A tyrosine sits on a helix of the bacterial transcriptional regulator SlyA, with an acidic residue about a turn away on either side. This patch and the neighbouring strands and loops form the site for a 113-residue nanobody binder.

The target sequence: MGQVFKWLSILGRLSNVYADQQFKELNINSSHHVFIIHICINPGITQDKLKTLIYVHPSNITRALDYLEKEEYLTRETFVNDKRTSRLYPTEKAYKAFDTINKVMSDWETMITEDMTEEQAAEFLTLLKQAGNKGTEYFFGR

The starting binder: DVQLVESGGGLVQPGGSLRLSCAASESISGIRQLAWYRQGPGEQRELVAVILSDGRTNYADSVKGRFTISRDNAKNMVYLLMSNLRPEDTAVYYCNRDRTSPWGQGTQVTVSS

Backbone model:
């Protein structure tokens, strides 16, 4: 028993190793790419909103955002007359990285599903989403 | 680097309107994010409005409903249509993508009664 837990853990670790290798030229690693993705999809997102989307410890979020700002992947912006809320905007460097990150993630998915039929790969994704939704519901109450 | 040149500022009475223009030195069709900033006396440049290549926009709450950002990719122009202007809108206005393009000289908007 626990085979699902085991194999999810293995895939998670291997995807991080792959990401760390593939993202070296971007000066980022598996701790960073998910932030670039979310900020590029939702320019102007707040750090508080990111906490609800990226299920990591809050201190890790602050550390990652500080690094990404220093590396010029994002800017922290305040709108006029709203200095209490910082909003995160991607730079052009982030938009270029976004394209590379998506290609790398797509290549990884192709590799791990290579021995599956198209139907099996589609069902795999469906079942993964279903389980992920249950995990999200457990922690955050949909 | 794309060069961005602002124009269209001036002196206007409260309640008046202005349209600011930002001319780009090269095609903006591939630029995913363009924005207007403003800088009041002794202030830093702060974000006024953002327009994305997919048409999404963000505005400061204090200008929402009064200001409209737009882009014309065919003419390589970004615009800020300002209506119902208030004295607190007095500033130098700048356009940029994400602070990484060189800053232009800006265009002064002065709203005084």
């Amino acid at each position: 028993m626990g085979q699902v837990f085991k194999w999810l853990s293995i895939l998670g670790r291997l995807s991080n190793v792959y990401a760390d290798q593939q993202f070296k030229e971007l000066n980022i690693n598996s701790s960073h790419h998910v932030f670039i993705i979310h900020i590029c999809i939702n320019p102007g997102i707040t750090q508080d909103k990111l906490k609800t989307l990226i299920y990591v410890h809050p201190s890790n979020i602050t550390r990652a955002l500080d690094y990404l700002e220093k590396e010029e992947y994002l800017t922290r912006e305040t709108f006029v007359n709203d200095k209490r809320t910082s909003r995160l905007y991607p730079t052009e460097k982030a938009y270029k990285a976004f394209d590379t990150i998506n290609k790398v993630m797509s290549d990884w998915e192709t590799m791990i599903t290579e021995d599956m039929t198209e139907e099996q790969a589609a069902e795999f994704l469906t079942l993964l989403k279903q389980a992920g939704n249950k995990g999200t519901e457990y922690f955050f109450g949909r | 680097d794309v060069q961005l040149v602002e124009s269209g500022g001036g002196l206007v009475q409260p309640g008046g309107s202005l349209r600011l223009s930002c001319a780009a030195s090269e095609s903006i069709s591939g630029i995913r994010q363009l924005a207007w900033y403003r800088q009041g006396p002794g202030e830093q440049r702060e974000l006024v409005a953002v327009i994305l290549s997919d048409g999404r926009t963000n505005y400061a709450d204090s200008v929402k409903g009064r200001f409209t950002i737009s882009r014309d990719n065919a003419k390589n122009m970004v615009y800020l249509l300002m209506s119902n202007l208030r004295p607190e809108d007095t500033a130098v206005y700048y356009c940029n993508r994400d602070r990484t393009s060189p800053w232009g000289q800006g265009t002064q908007v002065t709203v005084s009664s």

None of these binders has been made or tested, so every structure and binding effect is a prediction. Each mutant is compared with the parent sequence, the best design up to that point. Numbering runs sequentially along each chain, with no antibody scheme.

## R99Y

In the binder's CDR3 loop, R99 rests against target E77 and forms a salt bridge with it. What's the verdict on R99Y? Unfavourable, with far weaker predicted binding. No reliable pose emerges, probably because neutral tyrosine cannot replace the charge pair.

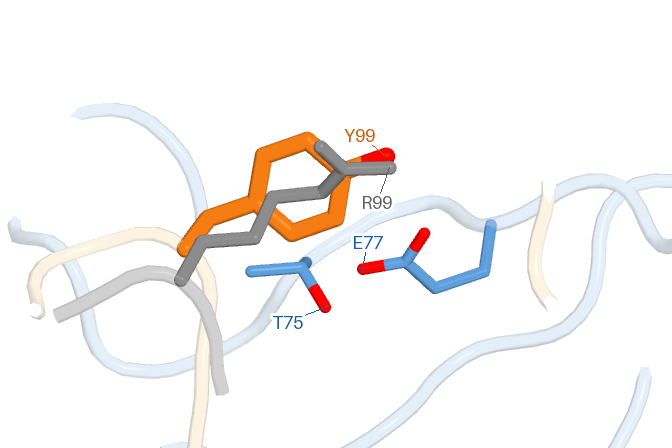
R99Y on the parent's pose near target T75 and E77, with the old side chain gray, the new one orange and target residues blue. Only one of the repeated predictions is pictured each time, with dashes for its possible hydrogen bonds; the text goes by what most predictions agree on, which may be fewer bonds.

## R97Y+D98T

Binder R97 leans on target E92, while D98 touches target T91 and hydrogen-bonds to E92's backbone. Does R97Y+D98T weaken the interaction? Yes, the predicted interaction weakens sharply, and the binder's placement is uncertain. Losing a positive charge beside E92 may hurt, though either substitution could be responsible.

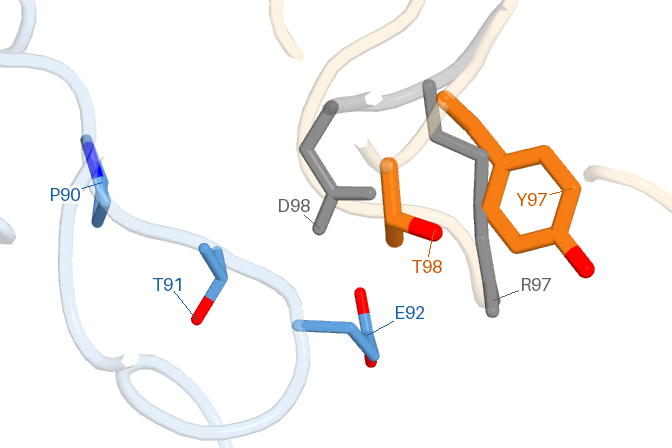
R97Y+D98T on the parent's pose, with target P90, T91 and E92.

## R32K

In CDR1, R32 lies against the target's helical tyrosine, Y95, hydrogen-bonds to its backbone and forms a salt bridge with target D99. Does R32K gain or lose affinity? It loses heavily in the prediction, with no dependable pose. Lysine keeps the charge, so arginine's reach and flat, multi-donor guanidinium group seem to matter.

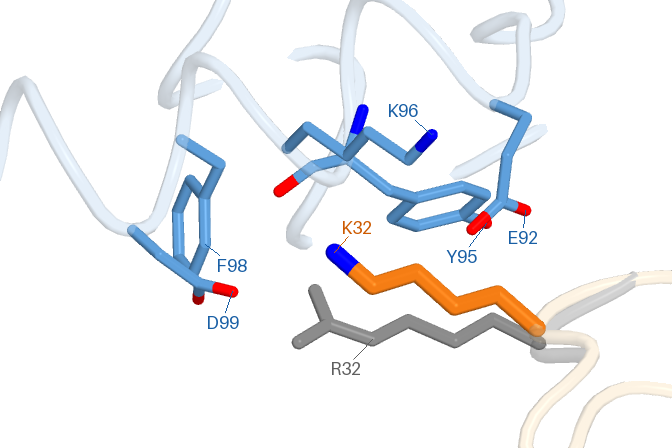
R32K on the parent's pose, near target Y95 and D99.

## Y59R+R99M

Y59 in CDR2 only grazes target F79, while binder R99 pairs with target E77. Does Y59R+R99M retain, exceed or fall short of the parent's binding? It is predicted to fall far short, without a clear pose. Methionine is long but uncharged, making the missing salt bridge a suspect, although Y59R may contribute.

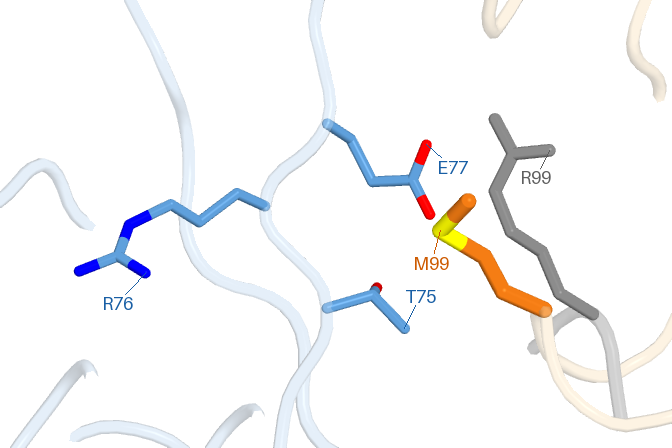
R99M on the parent's pose, beside target T75, R76 and E77.

## R32V

What's the verdict on R32V, which removes the arginine spanning target Y95 and D99? Unfavourable: computed binding is much weaker and the pose is unresolved. Valine is presumably too short to cover the ring, and it offers the aspartate no charge.

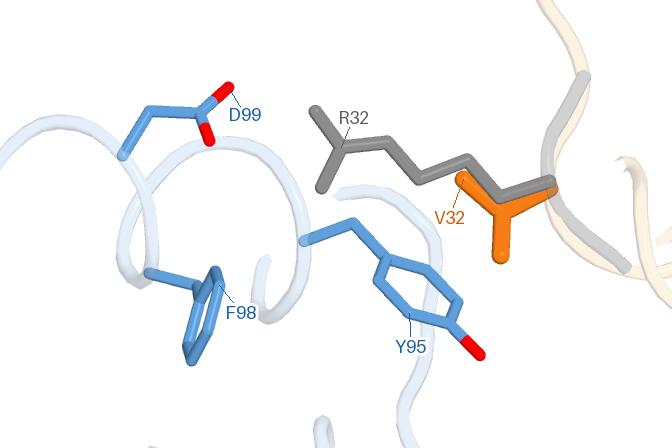
R32V on the parent's pose, with target Y95, F98 and D99.

## R56Y+Y59H

In CDR2, R56 hydrogen-bonds to the backbone of target I41, and Y59 brushes target F79. Does R56Y+Y59H weaken the interaction? Yes, severely, according to a prediction that leaves the pose in doubt. Tyrosine may be unable to reproduce arginine's backbone bond, but the two effects cannot be separated.

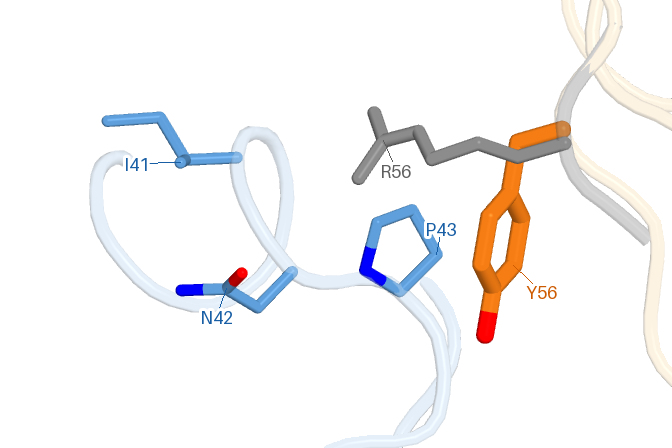
R56Y on the parent's pose, by target I41, N42 and P43.

## L52I+Y59F

L52, also in CDR2, sits against target P43, while binder Y59 skims target F79. Does L52I+Y59F gain or lose affinity? It gains predicted affinity and becomes the parent sequence.

I52 and F59 keep much the same contacts. Elsewhere, binder R32 adds a backbone hydrogen bond with target E92, and binder Q33 meets target Y89. These conservative substitutions may let the binder settle more snugly, though neither can be credited alone.

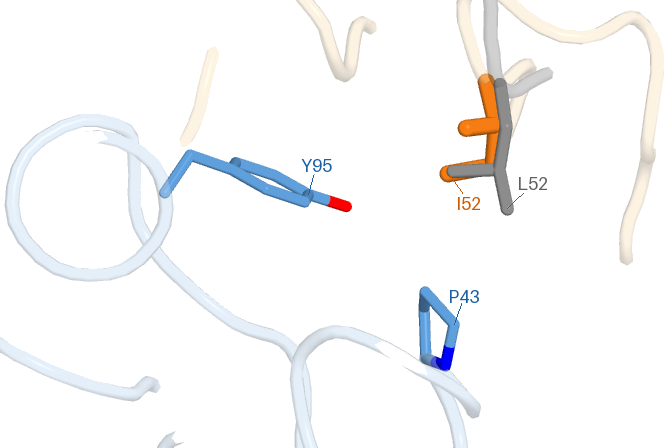
L52I with target P43 and Y95.

## D98E+T100N

In CDR3, D98 contacts target T91 and the backbone of E92, while T100 hardly reaches target E72. Does D98E+T100N retain, exceed or fall short of the parent's binding? It exceeds it in the prediction, and both substitutions carry forward.

E98 still touches T91 but gives up the backbone hydrogen bond, and N100 lightly brushes target E72, T75 and T91. Binder Q33 and S62 lose their packing against target Y89 and N81, respectively. These contacts do not explain the gain.

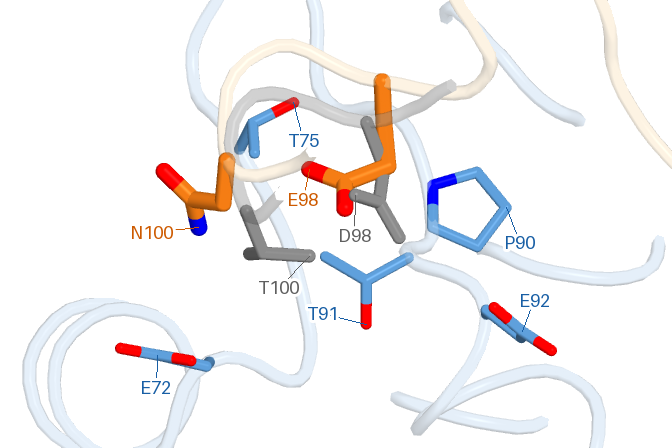
D98E+T100N among target E72, T75, T91 and E92.

## R32Y+F59H

Binder R32 holds target Y95 and D99, and F59 sits at the fringe of target F79. What's the verdict on R32Y+F59H? Unfavourable, with a large predicted loss and no trustworthy pose. Removing the salt bridge is a plausible cause, though F59H clouds the attribution.

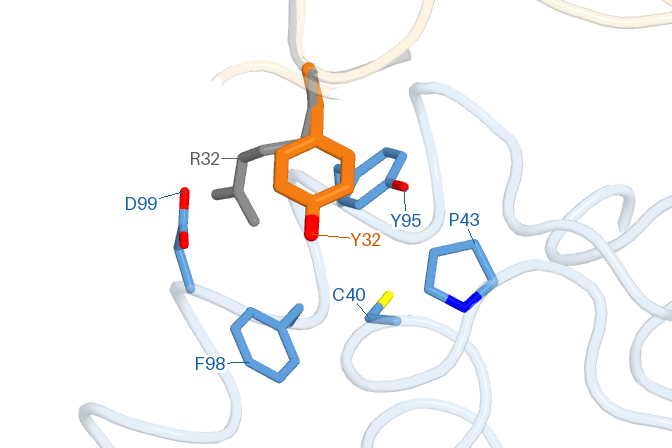
R32Y on the parent's pose, near target P43, Y95 and D99.

## R97H+E98T

Binder R97 now forms a salt bridge with target E92, and E98 rests on target T91. Does R97H+E98T weaken the interaction? Yes, modelled binding drops steeply, with no settled placement. Histidine is short and mostly neutral, so it probably serves E92 poorly, but threonine may also cost something.

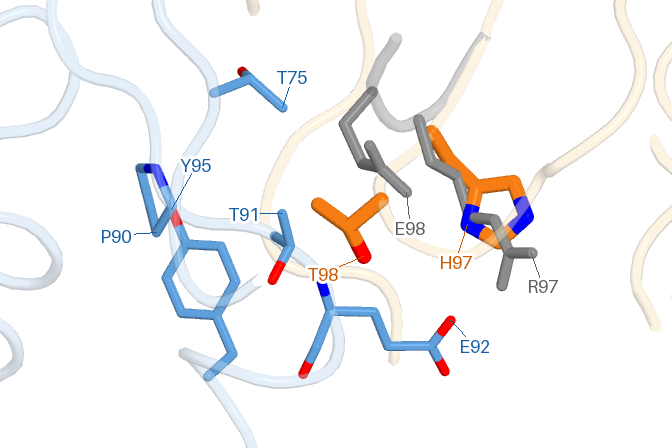
R97H+E98T on the parent's pose, around target T91 and E92.

## R99Y beside E98 and N100

Binder R99 now touches target T75 as well as pairing with E77. Does R99Y gain or lose affinity in this setting? Again it loses a great deal of predicted affinity, and its pose is uncertain. The new neighbours apparently cannot make up for the missing charge.

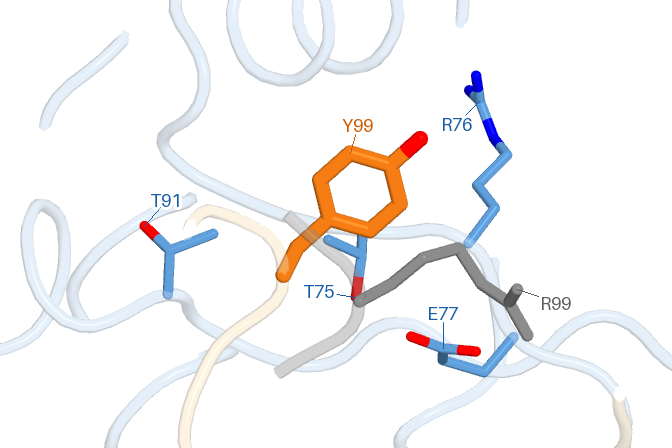
R99Y on the parent's pose, with target T75, E77 and T91.

## R99L

R99L offers target T75 and E77 a leucine in place of that arginine. Does it retain, exceed or fall short of the parent's binding? It falls far short in the prediction, with no convincing pose. Hydrophobic bulk looks like a poor substitute for a salt bridge.

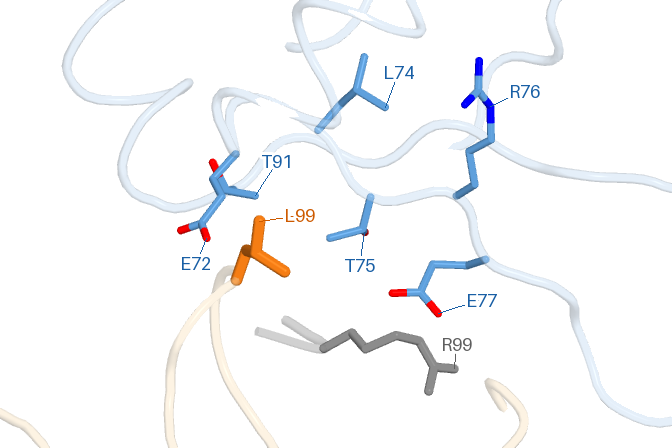
R99L on the parent's pose, near target T75, R76 and E77.

## R97K

Binder R97 both lies against target E92 and pairs with its charge. What's the verdict on R97K? Favourable: predicted binding improves, and K97 joins the parent sequence.

Lysine keeps the salt bridge without the packing, and binder A60 loses contact with target V80. Charge seems to be the essential feature here, although the contacts do not show why lysine does better.

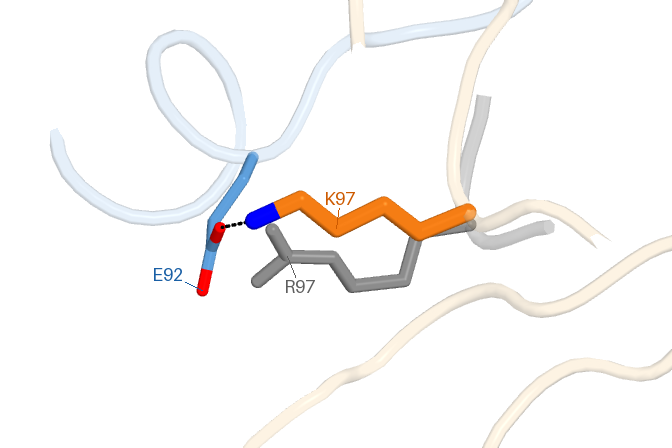
R97K beside target E92.

## Q33M

In CDR1, Q33 hydrogen-bonds to target Y95 and the backbone of target P90, and also presses against the tyrosine. Does Q33M weaken the interaction? Yes, the predicted loss is large.

M33 rests on target Y89 instead, and binder S62 loses its hydrogen bond to target N81. Methionine is similar in size to glutamine, so the missing amide, which both donates and accepts hydrogen bonds, is the likely reason.

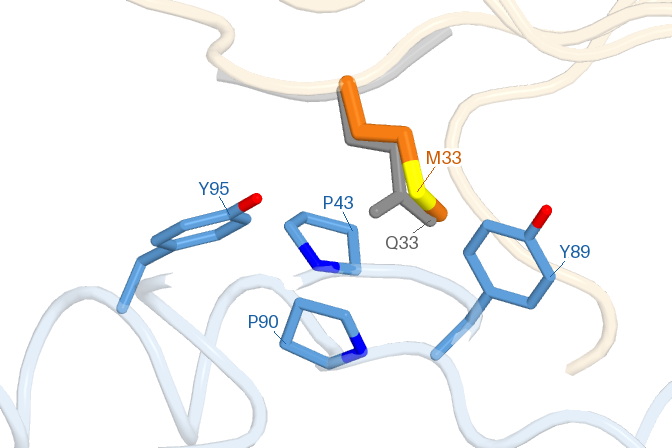
Q33M with target Y89, P90 and Y95.

## I52F+E98W

Binder I52 touches target P43, while E98 sits on target T91, close to the like charge of E92. Does I52F+E98W gain or lose affinity? It is expected to lose a lot, and no firm pose emerges. Either large ring might crowd the interface, outweighing any relief from repulsion.

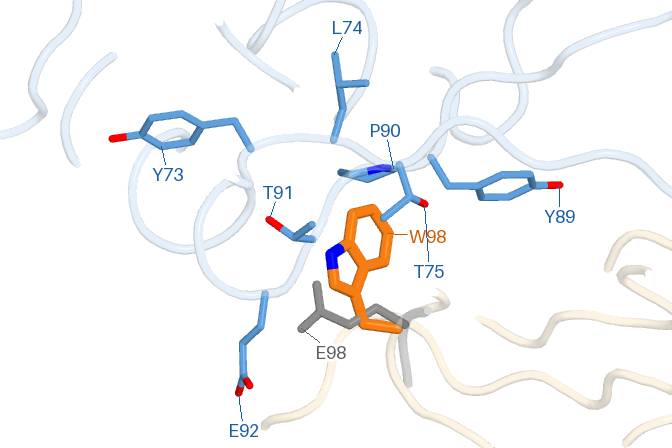
E98W on the parent's pose, near target P90, T91 and E92.

## V50I+K97E

V50 in CDR2 contacts target Y89, and binder K97 pairs with target E92. Does V50I+K97E retain, exceed or fall short of the parent's binding? Computed binding falls far short, and the placement is unreliable. The charge reversal probably repels E92, though the larger isoleucine may play a part.

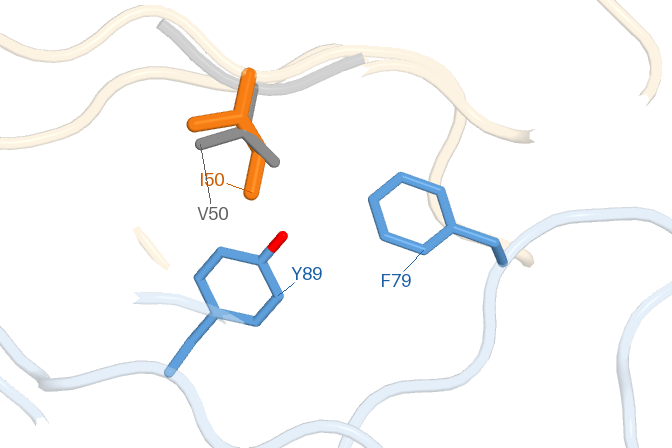
V50I on the parent's pose, with target F79 and Y89.

## E98D

Binder E98 touches target T91 near E92. What's the verdict on E98D, which restores the starting residue? Unfavourable, with weaker predicted binding.

D98 regains the hydrogen bond to E92's backbone, and binder N58 adds packing with target Y89. However, framework R38 and E46 lose packing with target V80 and K83, respectively, and framework L47 loses its backbone bond to target T78. The longer glutamate may help the whole binder sit better.

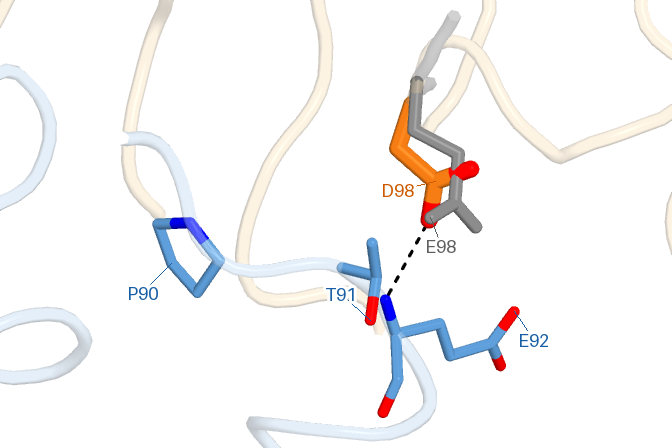
E98D with target P90, T91 and E92.

## R32Y

Binder R32 still engages target Y95 and D99. Does R32Y alone weaken the interaction? Yes, predicted binding is far weaker, with no credible pose. Even without F59H, an aromatic ring seems unable to stand in for arginine's charge and hydrogen bonding.

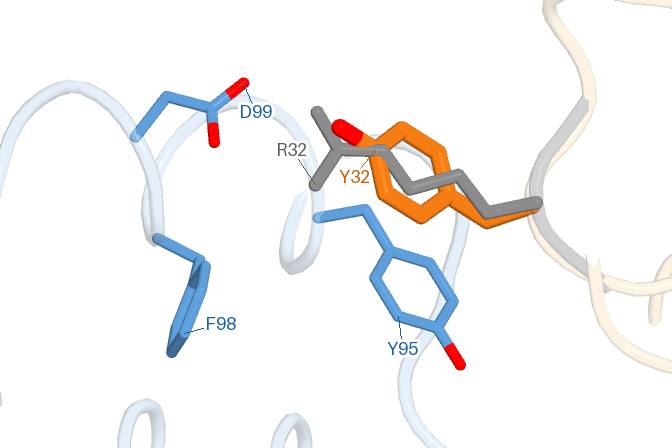
R32Y on the parent's pose, beside target Y95, F98 and D99.

## What SlyA wants from a binder

The best design carries L52I+Y59F+R97K+D98E+T100N. It is predicted to bind far better than the starting nanobody, with a confidently modelled interface.

Its sequence: DVQLVESGGGLVQPGGSLRLSCAASESISGIRQLAWYRQGPGEQRELVAVIISDGRTNFADSVKGRFTISRDNAKNMVYLLMSNLRPEDTAVYYCNKERNSPWGQGTQVTVSS

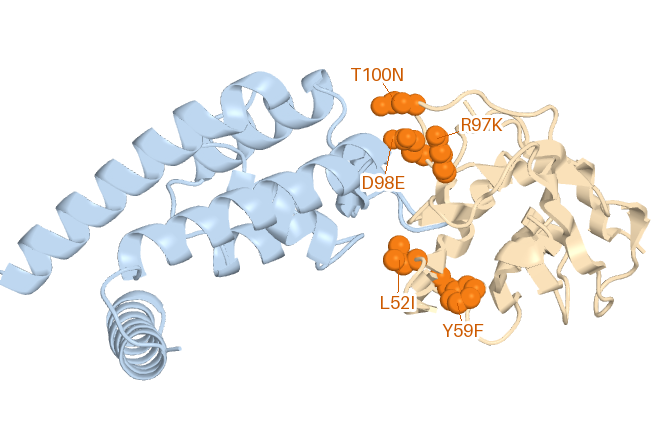
The final complex, with the target pale blue, the binder pale orange and side chains that differ from the start as orange spheres.

The predictions favour three positive binder residues facing three target acids: R32 with D99, K97 with E92, and R99 with E77. Shape matters too, since lysine beats arginine at binder position 97 but does far worse at 32. They also favour the amide of binder Q33 against target P90 and Y95, and glutamate over aspartate at binder position 98.

Around these, compact hydrophobic V50 and I52 meet target Y89 and P43, and binder R56 bonds to the backbone of target I41. Framework L47, never varied, pairs its backbone with target T78 and V80.

The clearest things to avoid in the binder are replacing R32, neutralising R99 and removing the Q33 amide. Losing the positive charge at 97 and putting large rings at 52, 56 or 98 also look unfavourable, though that evidence comes only from paired substitutions.